# Nanobody mutations at the surface of a Thermus mRNA interferase

Target, an mRNA interferase from Thermus: MELRRGDILLVDFDPGSPGEAAKVRPAILVTNDVANAYSPVVVVVPLTSNISRIYPFELFLPADRTGLDRDSKAQVQLIRHVHRRRVRAHLGTLPGDLLEALDIRIREHLGLE

Starting nanobody: QVQLVESGGGLVQAGGSLRLSCAASGSIDEIIIMGWYRQAPGKERELVAAIASDGDTDYADSVKGRFTISRDNAKNTVYLQMNSLKPEDTAVYYCNFLILYDRGGRFRLDEYWGKGTPVTVSS

Structure prediction before any mutation:
């Protein structure tokens, strides 16, 4: 599977953990495309449909802009690595304006310019 | 809707073998992961084994080398071959399917559980 920054992926987080398919979630790929092509490890920002509160470092994502069945948010505070074997499906690509908005939140949350 | 039906459980002596199966029926698109979980009395439900659509597998450390998961995509069925059974393997075993639906360009992820099949391993 070819991976590109901004892809919306279905990722199998922590598959050895007890109990729940809640560990398989959509996520946005945020590693640069050189790393996406050659690294066994990539970095993603998980999504959740629990949008009852959206912190300033999170990004709201309307369903019609993601191709998911529900509105969601990107949880920048949960940015994490995964092995590329954990990518289970390609669900779509984040529109460019939303990817730019996500980039702003990532830079701020990680204390970068 | 999707229904999962487990079979193959029962009583077996330590050192014996059982083969569990779980078949799905209903409206099924792509089954991303098929898995087996177990819950012993007084314990939390734990992953035993899982198999992804590409054949990638995961096993709990306690069953590695003894249990083998496999899937038959044509029958929407997962199997768990349990060898060298120990009393510690006594539990109710549940199958779990994660299914991805594409509904007019919109993706929905649904999780389904079976009702469970008891396995008892006597010494």
């Amino acid at each position: 599977m070819e991976l590109r920054r901004g892809d919306i992926l279905l990722v199998d987080f922590d598959p050895g953990s007890p109990g729940e398919a809640a560990k398989v979630r959509p996520a946005i790929l945020v590693t640069n495309d050189v790393a996406n092509a050659y690294s066994p490890v990539v970095v993603v920002v998980p999504l959740t449909s629990n949008i009852s509160r959206i912190y300033p470092f999170e990004l709201f994502l309307p369903a019609d802009r993601t191709g998911l069945d529900r509105d969601s948010k990107a949880q920048v505070q949960l940015i994490r690595h995964v092995h590329r074997r954990r990518v289970r499906a390609h669900l779509g690509t984040l529109p460019g304006d939303l990817l730019e908005a996500l980039d702003i939140r990532i830079r701020e949350h990680l204390g970068l310019e | 809707q999707v229904q999962l039906v487990e079979s193959g459980g029962g009583l077996v002596q330590a050192g014996g073998s059982l083969r569990l199966s779980c078949a799905a029926s209903g409206s099924i698109d792509e089954i991303i992961i098929m898995g087996w979980y177990r819950q012993a009395p007084g314990k939390e439900r734990e992953l035993v084994a899982a198999i992804a659509s590409d054949g990638d597998t995961d096993y709990a450390d306690s069953v590695k080398g003894r249990f083998t998961i496999s899937r038959d995509n044509a029958k929407n069925t997962v199997y768990l071959q349990m060898n060298s059974l120990k009393p510690e393997d006594t539990a109710v075993y549940y199958c779990n399917f994660l299914i991805l639906y594409d509904r007019g360009g919109r993706f929905r992820l649904d999780e389904y559980w079976g009702k469970g099949t008891p396995v008892t391993v006597s010494s």

The site spans the target's strand residues Leu10, Asp12, Val24, Arg88, Ala89 and Leu91, helix residues Ala63, Asp64, Arg85 and Arg86, and loop residues Gly67, Leu68 and Asp69. Numbering runs sequentially along each chain rather than by an antibody scheme.

All structures and binding effects here are computed, and none is measured in a laboratory. Each candidate is one mutation of the parent sequence, meaning the best design so far.

## L100V

Problem: The binder's Leu100, in CDR3, rests against target Leu91. Does L100V leave predicted affinity intact?

Solution: No, predicted affinity drops sharply, and no reliable complex emerges. Valine is shorter and branches nearer the backbone, so it may fail to reach its hydrophobic partner.

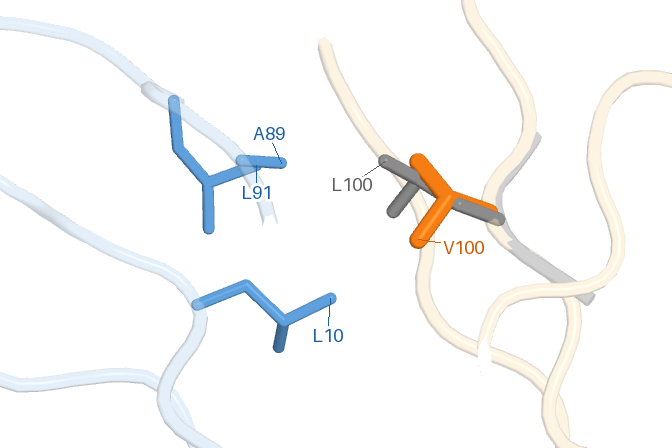
L100V beside target Leu10, Ala89 and Leu91, with the old side chain gray, the new one orange and target residues blue. Each close-up shows one of several predicted models, with close polar atoms joined by dashes; the text goes by what most predictions agree on, which may be fewer bonds.

## F107Y

Problem: The binder's Phe107, in CDR3, lies against target Leu91 and forms backbone-to-backbone hydrogen bonds with target Gly67 and Asp69. How would predicted binding shift with F107Y?

Solution: It would likely weaken greatly. The binder's placement becomes uncertain, perhaps because a ring lengthened by a hydroxyl fits poorly here.

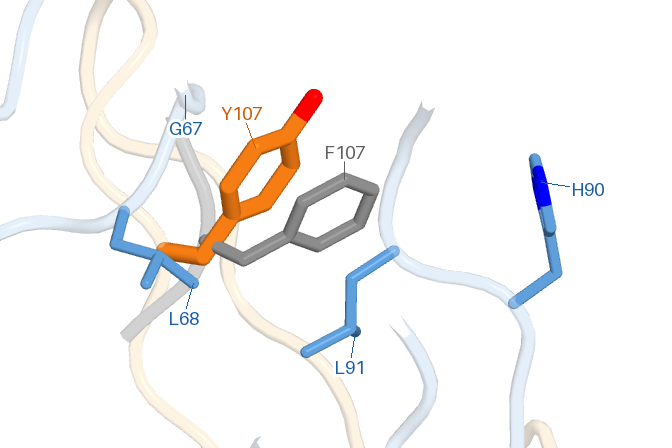
F107Y near target Gly67, Leu68, His90 and Leu91.

## L100M

Problem: Would L100M, which replaces the binder's branched Leu100 against target Leu91 with a flexible chain, disrupt predicted binding?

Solution: Yes, modelled binding weakens. Met100 only grazes target Leu10, Ala89 and Leu91, and the binder's Leu109 loses its contact with target Val24. Hydrophobicity alone seems insufficient without leucine's shape.

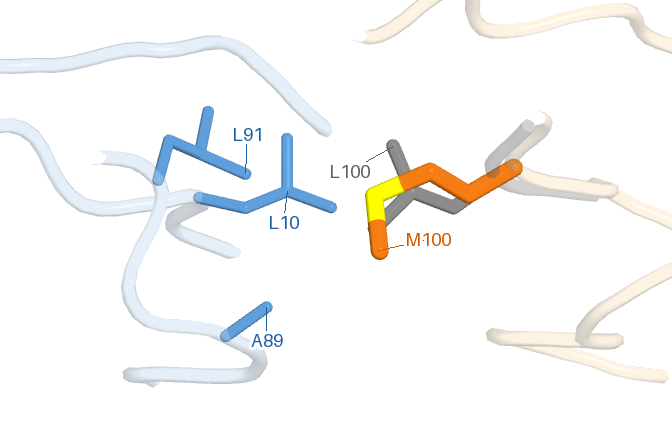
L100M near target Leu10, Ala89 and Leu91.

## G105V

Problem: The binder's Gly105, in CDR3, just brushes target Gly67. Does G105V preserve predicted affinity?

Solution: No, it falls steeply, with no dependable binding geometry. Glycine allows backbone angles that other residues resist, and the loop may rely on that freedom.

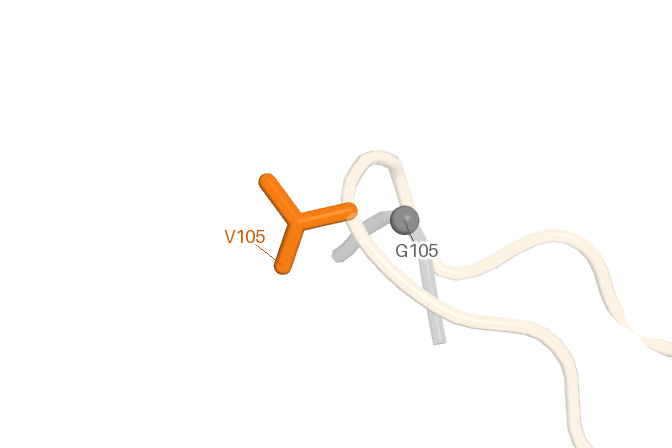
G105V, with no target residue close enough to be drawn.

## L98Y

Problem: The binder's Leu98, in CDR3, makes a hydrophobic contact with target Val24. How would predicted binding respond to L98Y?

Solution: It would likely weaken substantially, and the prediction settles on no clear arrangement. A large, rigid ring may crowd a space that suits leucine.

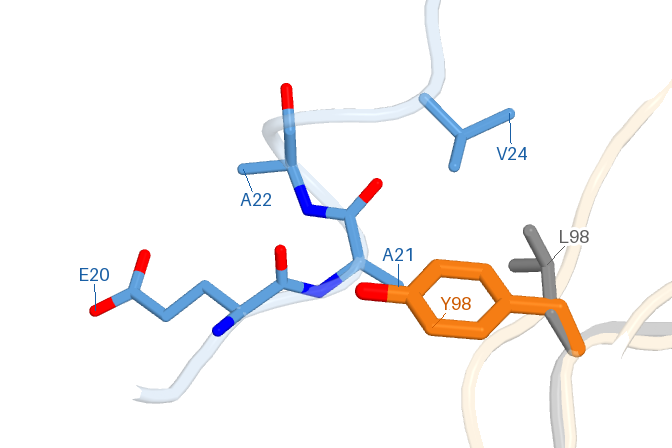
L98Y laid onto the parent's pose, near target Glu20, Ala21, Ala22 and Val24.

## L100F

Problem: Would L100F, putting a ring where the binder's Leu100 meets target Leu91, disrupt predicted binding?

Solution: Yes, severely, leaving no trustworthy model of the complex. With valine, methionine and phenylalanine all faring worse, this spot appears to select for leucine's particular size and branching.

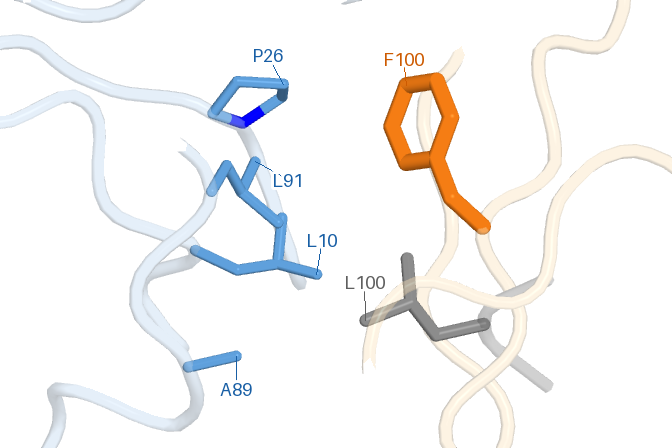
L100F among target Leu10, Pro26, Ala89 and Leu91.

## L98F

Problem: L98F gives the binder a ring without a hydroxyl where Leu98 touches target Val24. Does predicted affinity stay intact?

Solution: No, it drops heavily, and the docking is again uncertain. Since tyrosine fares similarly, the likely trouble is the ring's bulk rather than the hydroxyl.

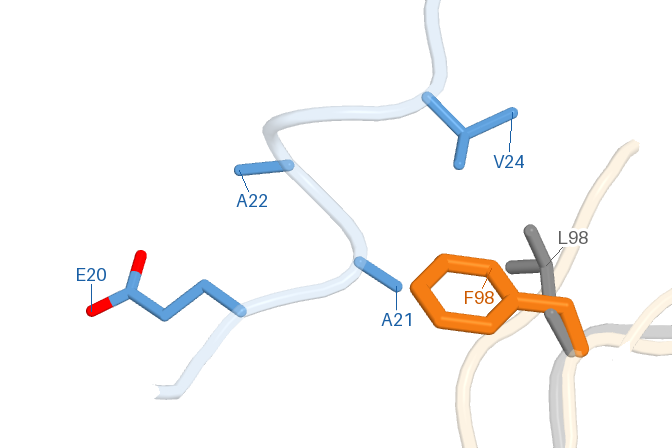
L98F laid onto the parent's pose, near target Glu20, Ala21, Ala22 and Val24.

## F107L

Problem: The binder's Phe107 contacts target Leu91 while its backbone pairs with target Gly67 and Asp69. How would predicted binding shift with the smaller hydrophobe of F107L?

Solution: It would likely weaken greatly, with no convincing bound structure. Leucine could in principle make the same backbone bonds, so its shape may be the obstacle.

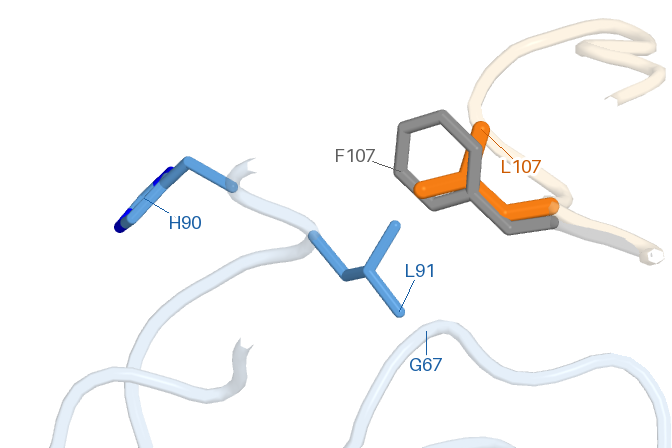
F107L laid onto the parent's pose, near target Gly67, His90 and Leu91.

## I33K

Problem: The binder's Ile33, in CDR1, makes only glancing contact with target Asp12, Val24 and Arg88. Would I33K disrupt predicted binding?

Solution: No, it enhances predicted binding. Lys33 lies against target Asp12 and forms a salt bridge with it. That pairing probably outweighs the contacts lost between binder Leu47 and target Gly16, and between binder Asp58 and target Pro15. It may also ease repulsion between target Asp12 and the binder's nearby Asp58. I33K joins the parent sequence.

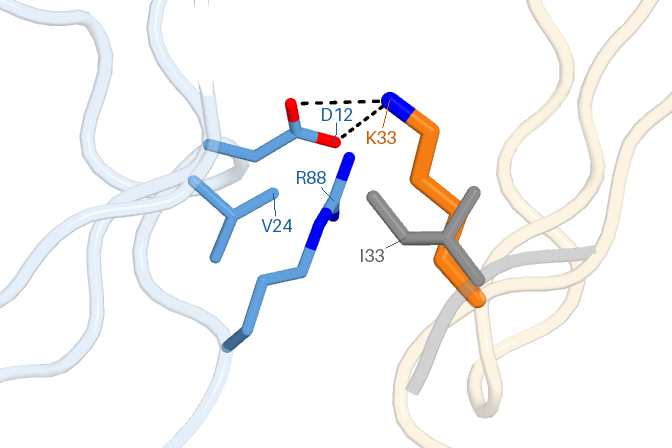
I33K near target Asp12, Val24 and Arg88.

## I32R

Problem: The binder's Ile32, in CDR1, nestles against target Leu10 and Arg88. Does I32R leave the new parent's predicted affinity intact?

Solution: No, it drops sharply, and the binder has no well-defined placement. Arginine probably spoils the nonpolar packing while bringing a like charge toward target Arg88.

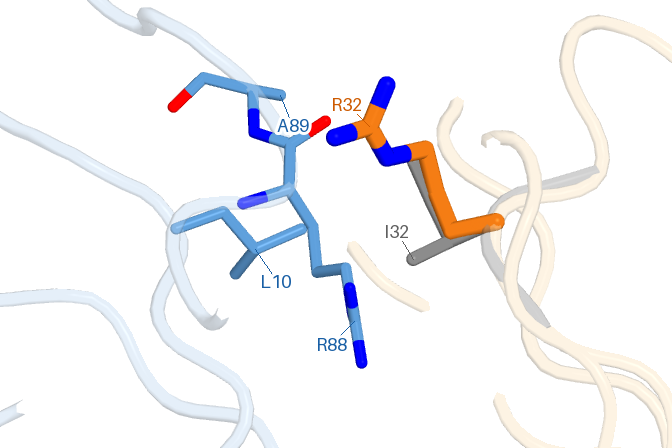
I32R laid onto the parent's pose, near target Leu10, Arg88 and Ala89.

## R108L

Problem: The binder's Arg108, in CDR3, leans on target Asp69. How would predicted binding shift with R108L?

Solution: It would likely weaken a great deal, and no reliable complex is found. Although the parent shows no salt bridge here, a long cationic chain plausibly suits this acidic neighbor better than leucine does.

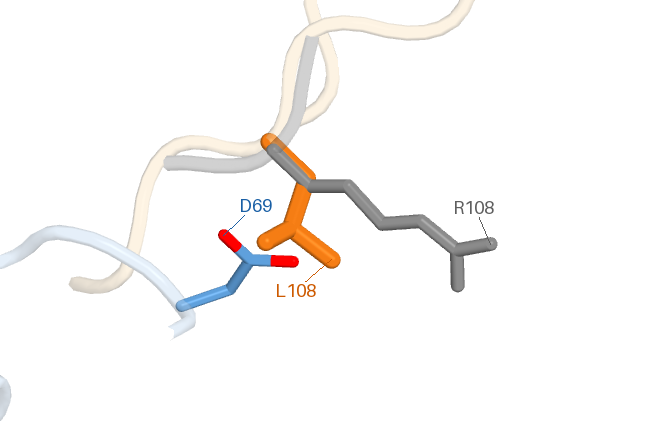
R108L laid onto the parent's pose, beside target Asp69.

## R106P

Problem: The binder's Arg106, in CDR3, stretches across target Ala63, Asp64, Gly67 and Leu68. Would R106P disrupt predicted binding?

Solution: Yes, drastically, leaving the bound geometry unresolved. Proline cannot cover the same surface, and it may distort the backbone beside the binder's hydrogen-bonding residue 107.

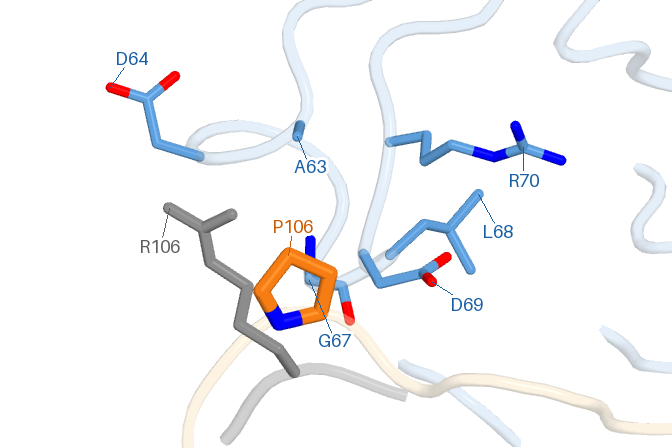
R106P laid onto the parent's pose, near target Ala63, Asp64, Gly67, Leu68, Asp69 and Arg70.

## G105I

Problem: G105I adds a large branched side chain where the binder's Gly105 skims target Gly67. Does predicted affinity hold?

Solution: No, it drops. Ile105 still only skims target Gly67, and the binder's Leu109 comes off target Val24, suggesting a shift in the loop. The penalty is milder than valine's, but the parent now differs, so the two are not directly comparable.

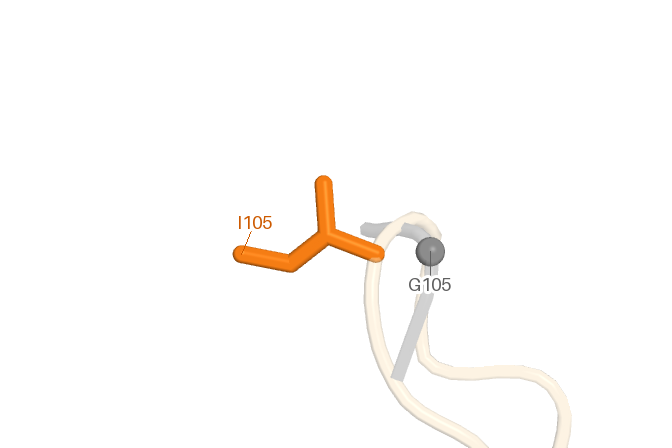
G105I, with no target residue near enough to appear.

## G105S

Problem: How would predicted binding shift if the binder's Gly105, at the fringe of target Gly67, took on the small polar side chain of G105S?

Solution: It would likely weaken. Ser105 remains in faint contact with target Gly67. The binder's Arg106 gains a hydrogen bond to the backbone of target Leu68, but binder Leu109 again loses target Val24. Even a small side chain is costly, consistent with the loop needing glycine's flexibility.

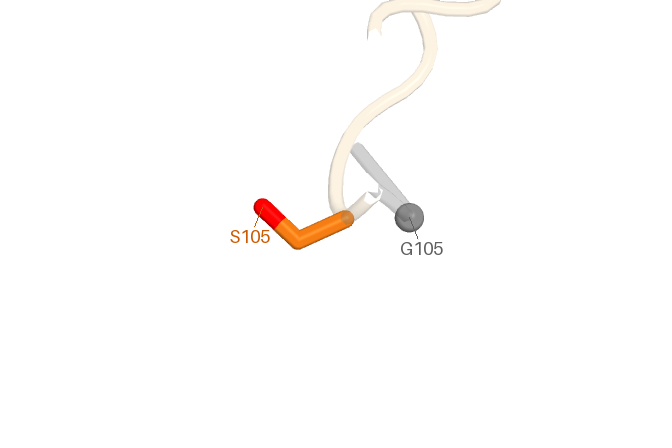
G105S, with no target residue within drawing range.

## F107K

Problem: The binder's Phe107 sits against target Leu91, its backbone bonded to target Gly67 and Asp69. Would the charged chain of F107K disrupt predicted binding?

Solution: No, it greatly enhances predicted binding. Lys107 keeps the same backbone bonds and the contact with target Leu91, so the contacts do not explain the gain. Its slender chain may fit where tyrosine and leucine do not, and its charge may complement the target's acidic Asp64 and Asp69 from a distance. However, those other replacements were tested without Lys33. The parent sequence becomes I33K/F107K.

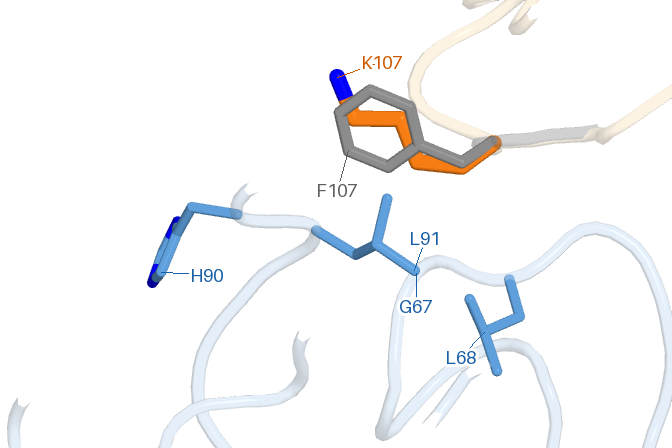
F107K near target Gly67, Leu68, His90 and Leu91.

## K107N

Problem: The binder's Lys107 now touches target Leu91 and pairs through its backbone with target Gly67 and Asp69. Does K107N leave predicted affinity intact?

Solution: No, it drops. Asn107 retains those interactions and even adds hydrogen bonds to the backbones of target Gly67 and Leu91. Extra bonds need not help, since polar groups must shed water to form them, and lysine's length or charge may matter more.

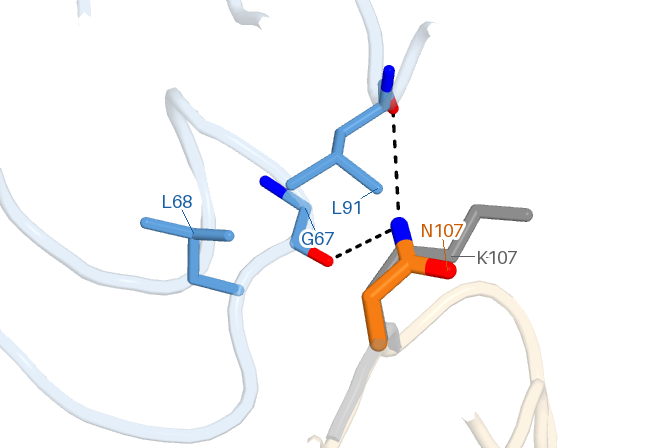
K107N near target Gly67, Leu68 and Leu91.

## D56Q

Problem: The binder's Asp56, in CDR2, forms salt bridges with target Arg85 and Arg88. How would predicted binding shift with D56Q?

Solution: It would probably not shift appreciably. Gln56 gives up the salt bridges but rests against target Arg85 and hydrogen-bonds to its backbone, which may compensate. The parent sequence keeps Asp56.

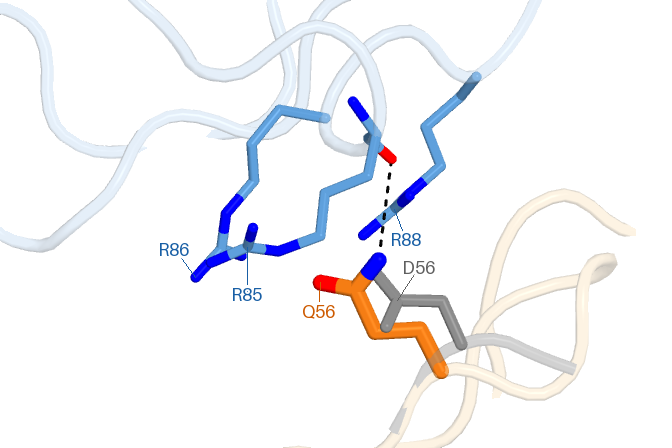
D56Q near target Arg85, Arg86 and Arg88.

## D56Y

Problem: Would D56Y disrupt predicted binding by replacing the binder's Asp56, the partner of target Arg85 and Arg88, with an aromatic residue?

Solution: No, predicted binding looks essentially undisturbed. Tyr56 lies against target Arg85 and Arg86, and aromatic rings often pair well with arginine. As with glutamine, new contacts seem to stand in for the salt bridges. The parent sequence is unchanged.

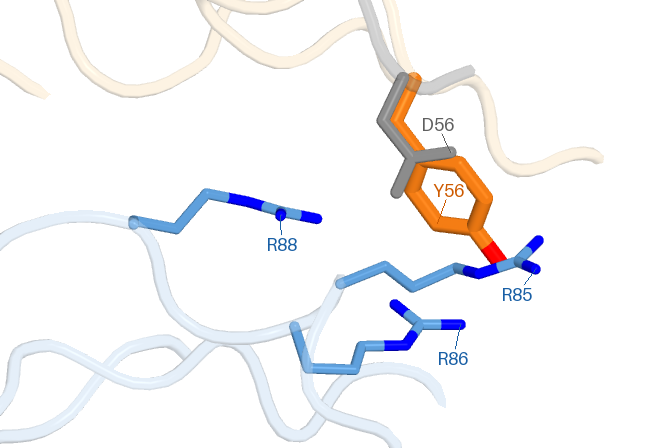
D56Y near target Arg85, Arg86 and Arg88.

## The resulting design

The best design is I33K/F107K. It is predicted to bind far better than the starting nanobody, and its interface is modelled with confidence.

Final sequence: QVQLVESGGGLVQAGGSLRLSCAASGSIDEIIKMGWYRQAPGKERELVAAIASDGDTDYADSVKGRFTISRDNAKNTVYLQMNSLKPEDTAVYYCNFLILYDRGGRKRLDEYWGKGTPVTVSS

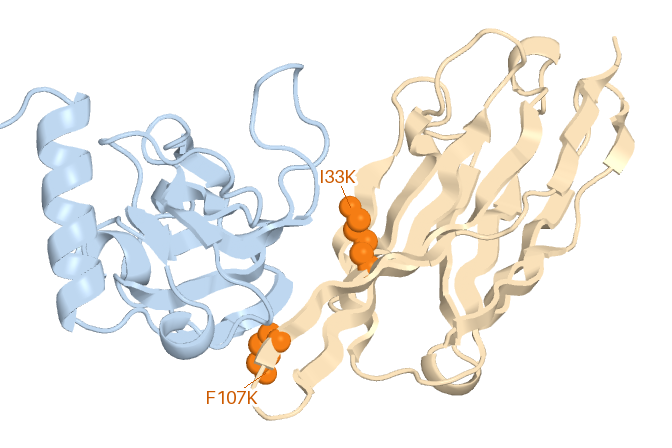
The whole final complex, with the target pale blue, the binder pale orange and the I33K/F107K side chains as orange spheres.

## What this target wants from a binder

The predictions favor well-fitted aliphatic side chains against the target's strands: binder Ile32 on target Leu10 and Arg88, Leu98 on Val24, and Leu100 on Leu91. They disfavor arginine at 32, rings at 98, and valine, methionine or phenylalanine at 100. Binder Leu109, against target Leu10 and Val24, is never mutated, but its Val24 contact disappears in several candidates predicted to bind more weakly.

Along the target's Ala63 to Asp69 stretch, the predictions favor binder Gly105 followed by long, positive side chains: Arg106, Lys107 and Arg108. Lys107 brings the largest predicted gain while keeping the backbone pairing with target Gly67 and Asp69. The replacements to avoid are valine, isoleucine or serine at 105, proline at 106, tyrosine, leucine or asparagine at 107, and leucine at 108.

Binder position 56, facing the target's arginines, accepts aspartate, glutamine or tyrosine about equally. Elsewhere, the predictions favor positive charge only where its surroundings suit it: Lys33 helps opposite target Asp12, whereas arginine at neighboring binder position 32, facing target Leu10 and Arg88, is best avoided.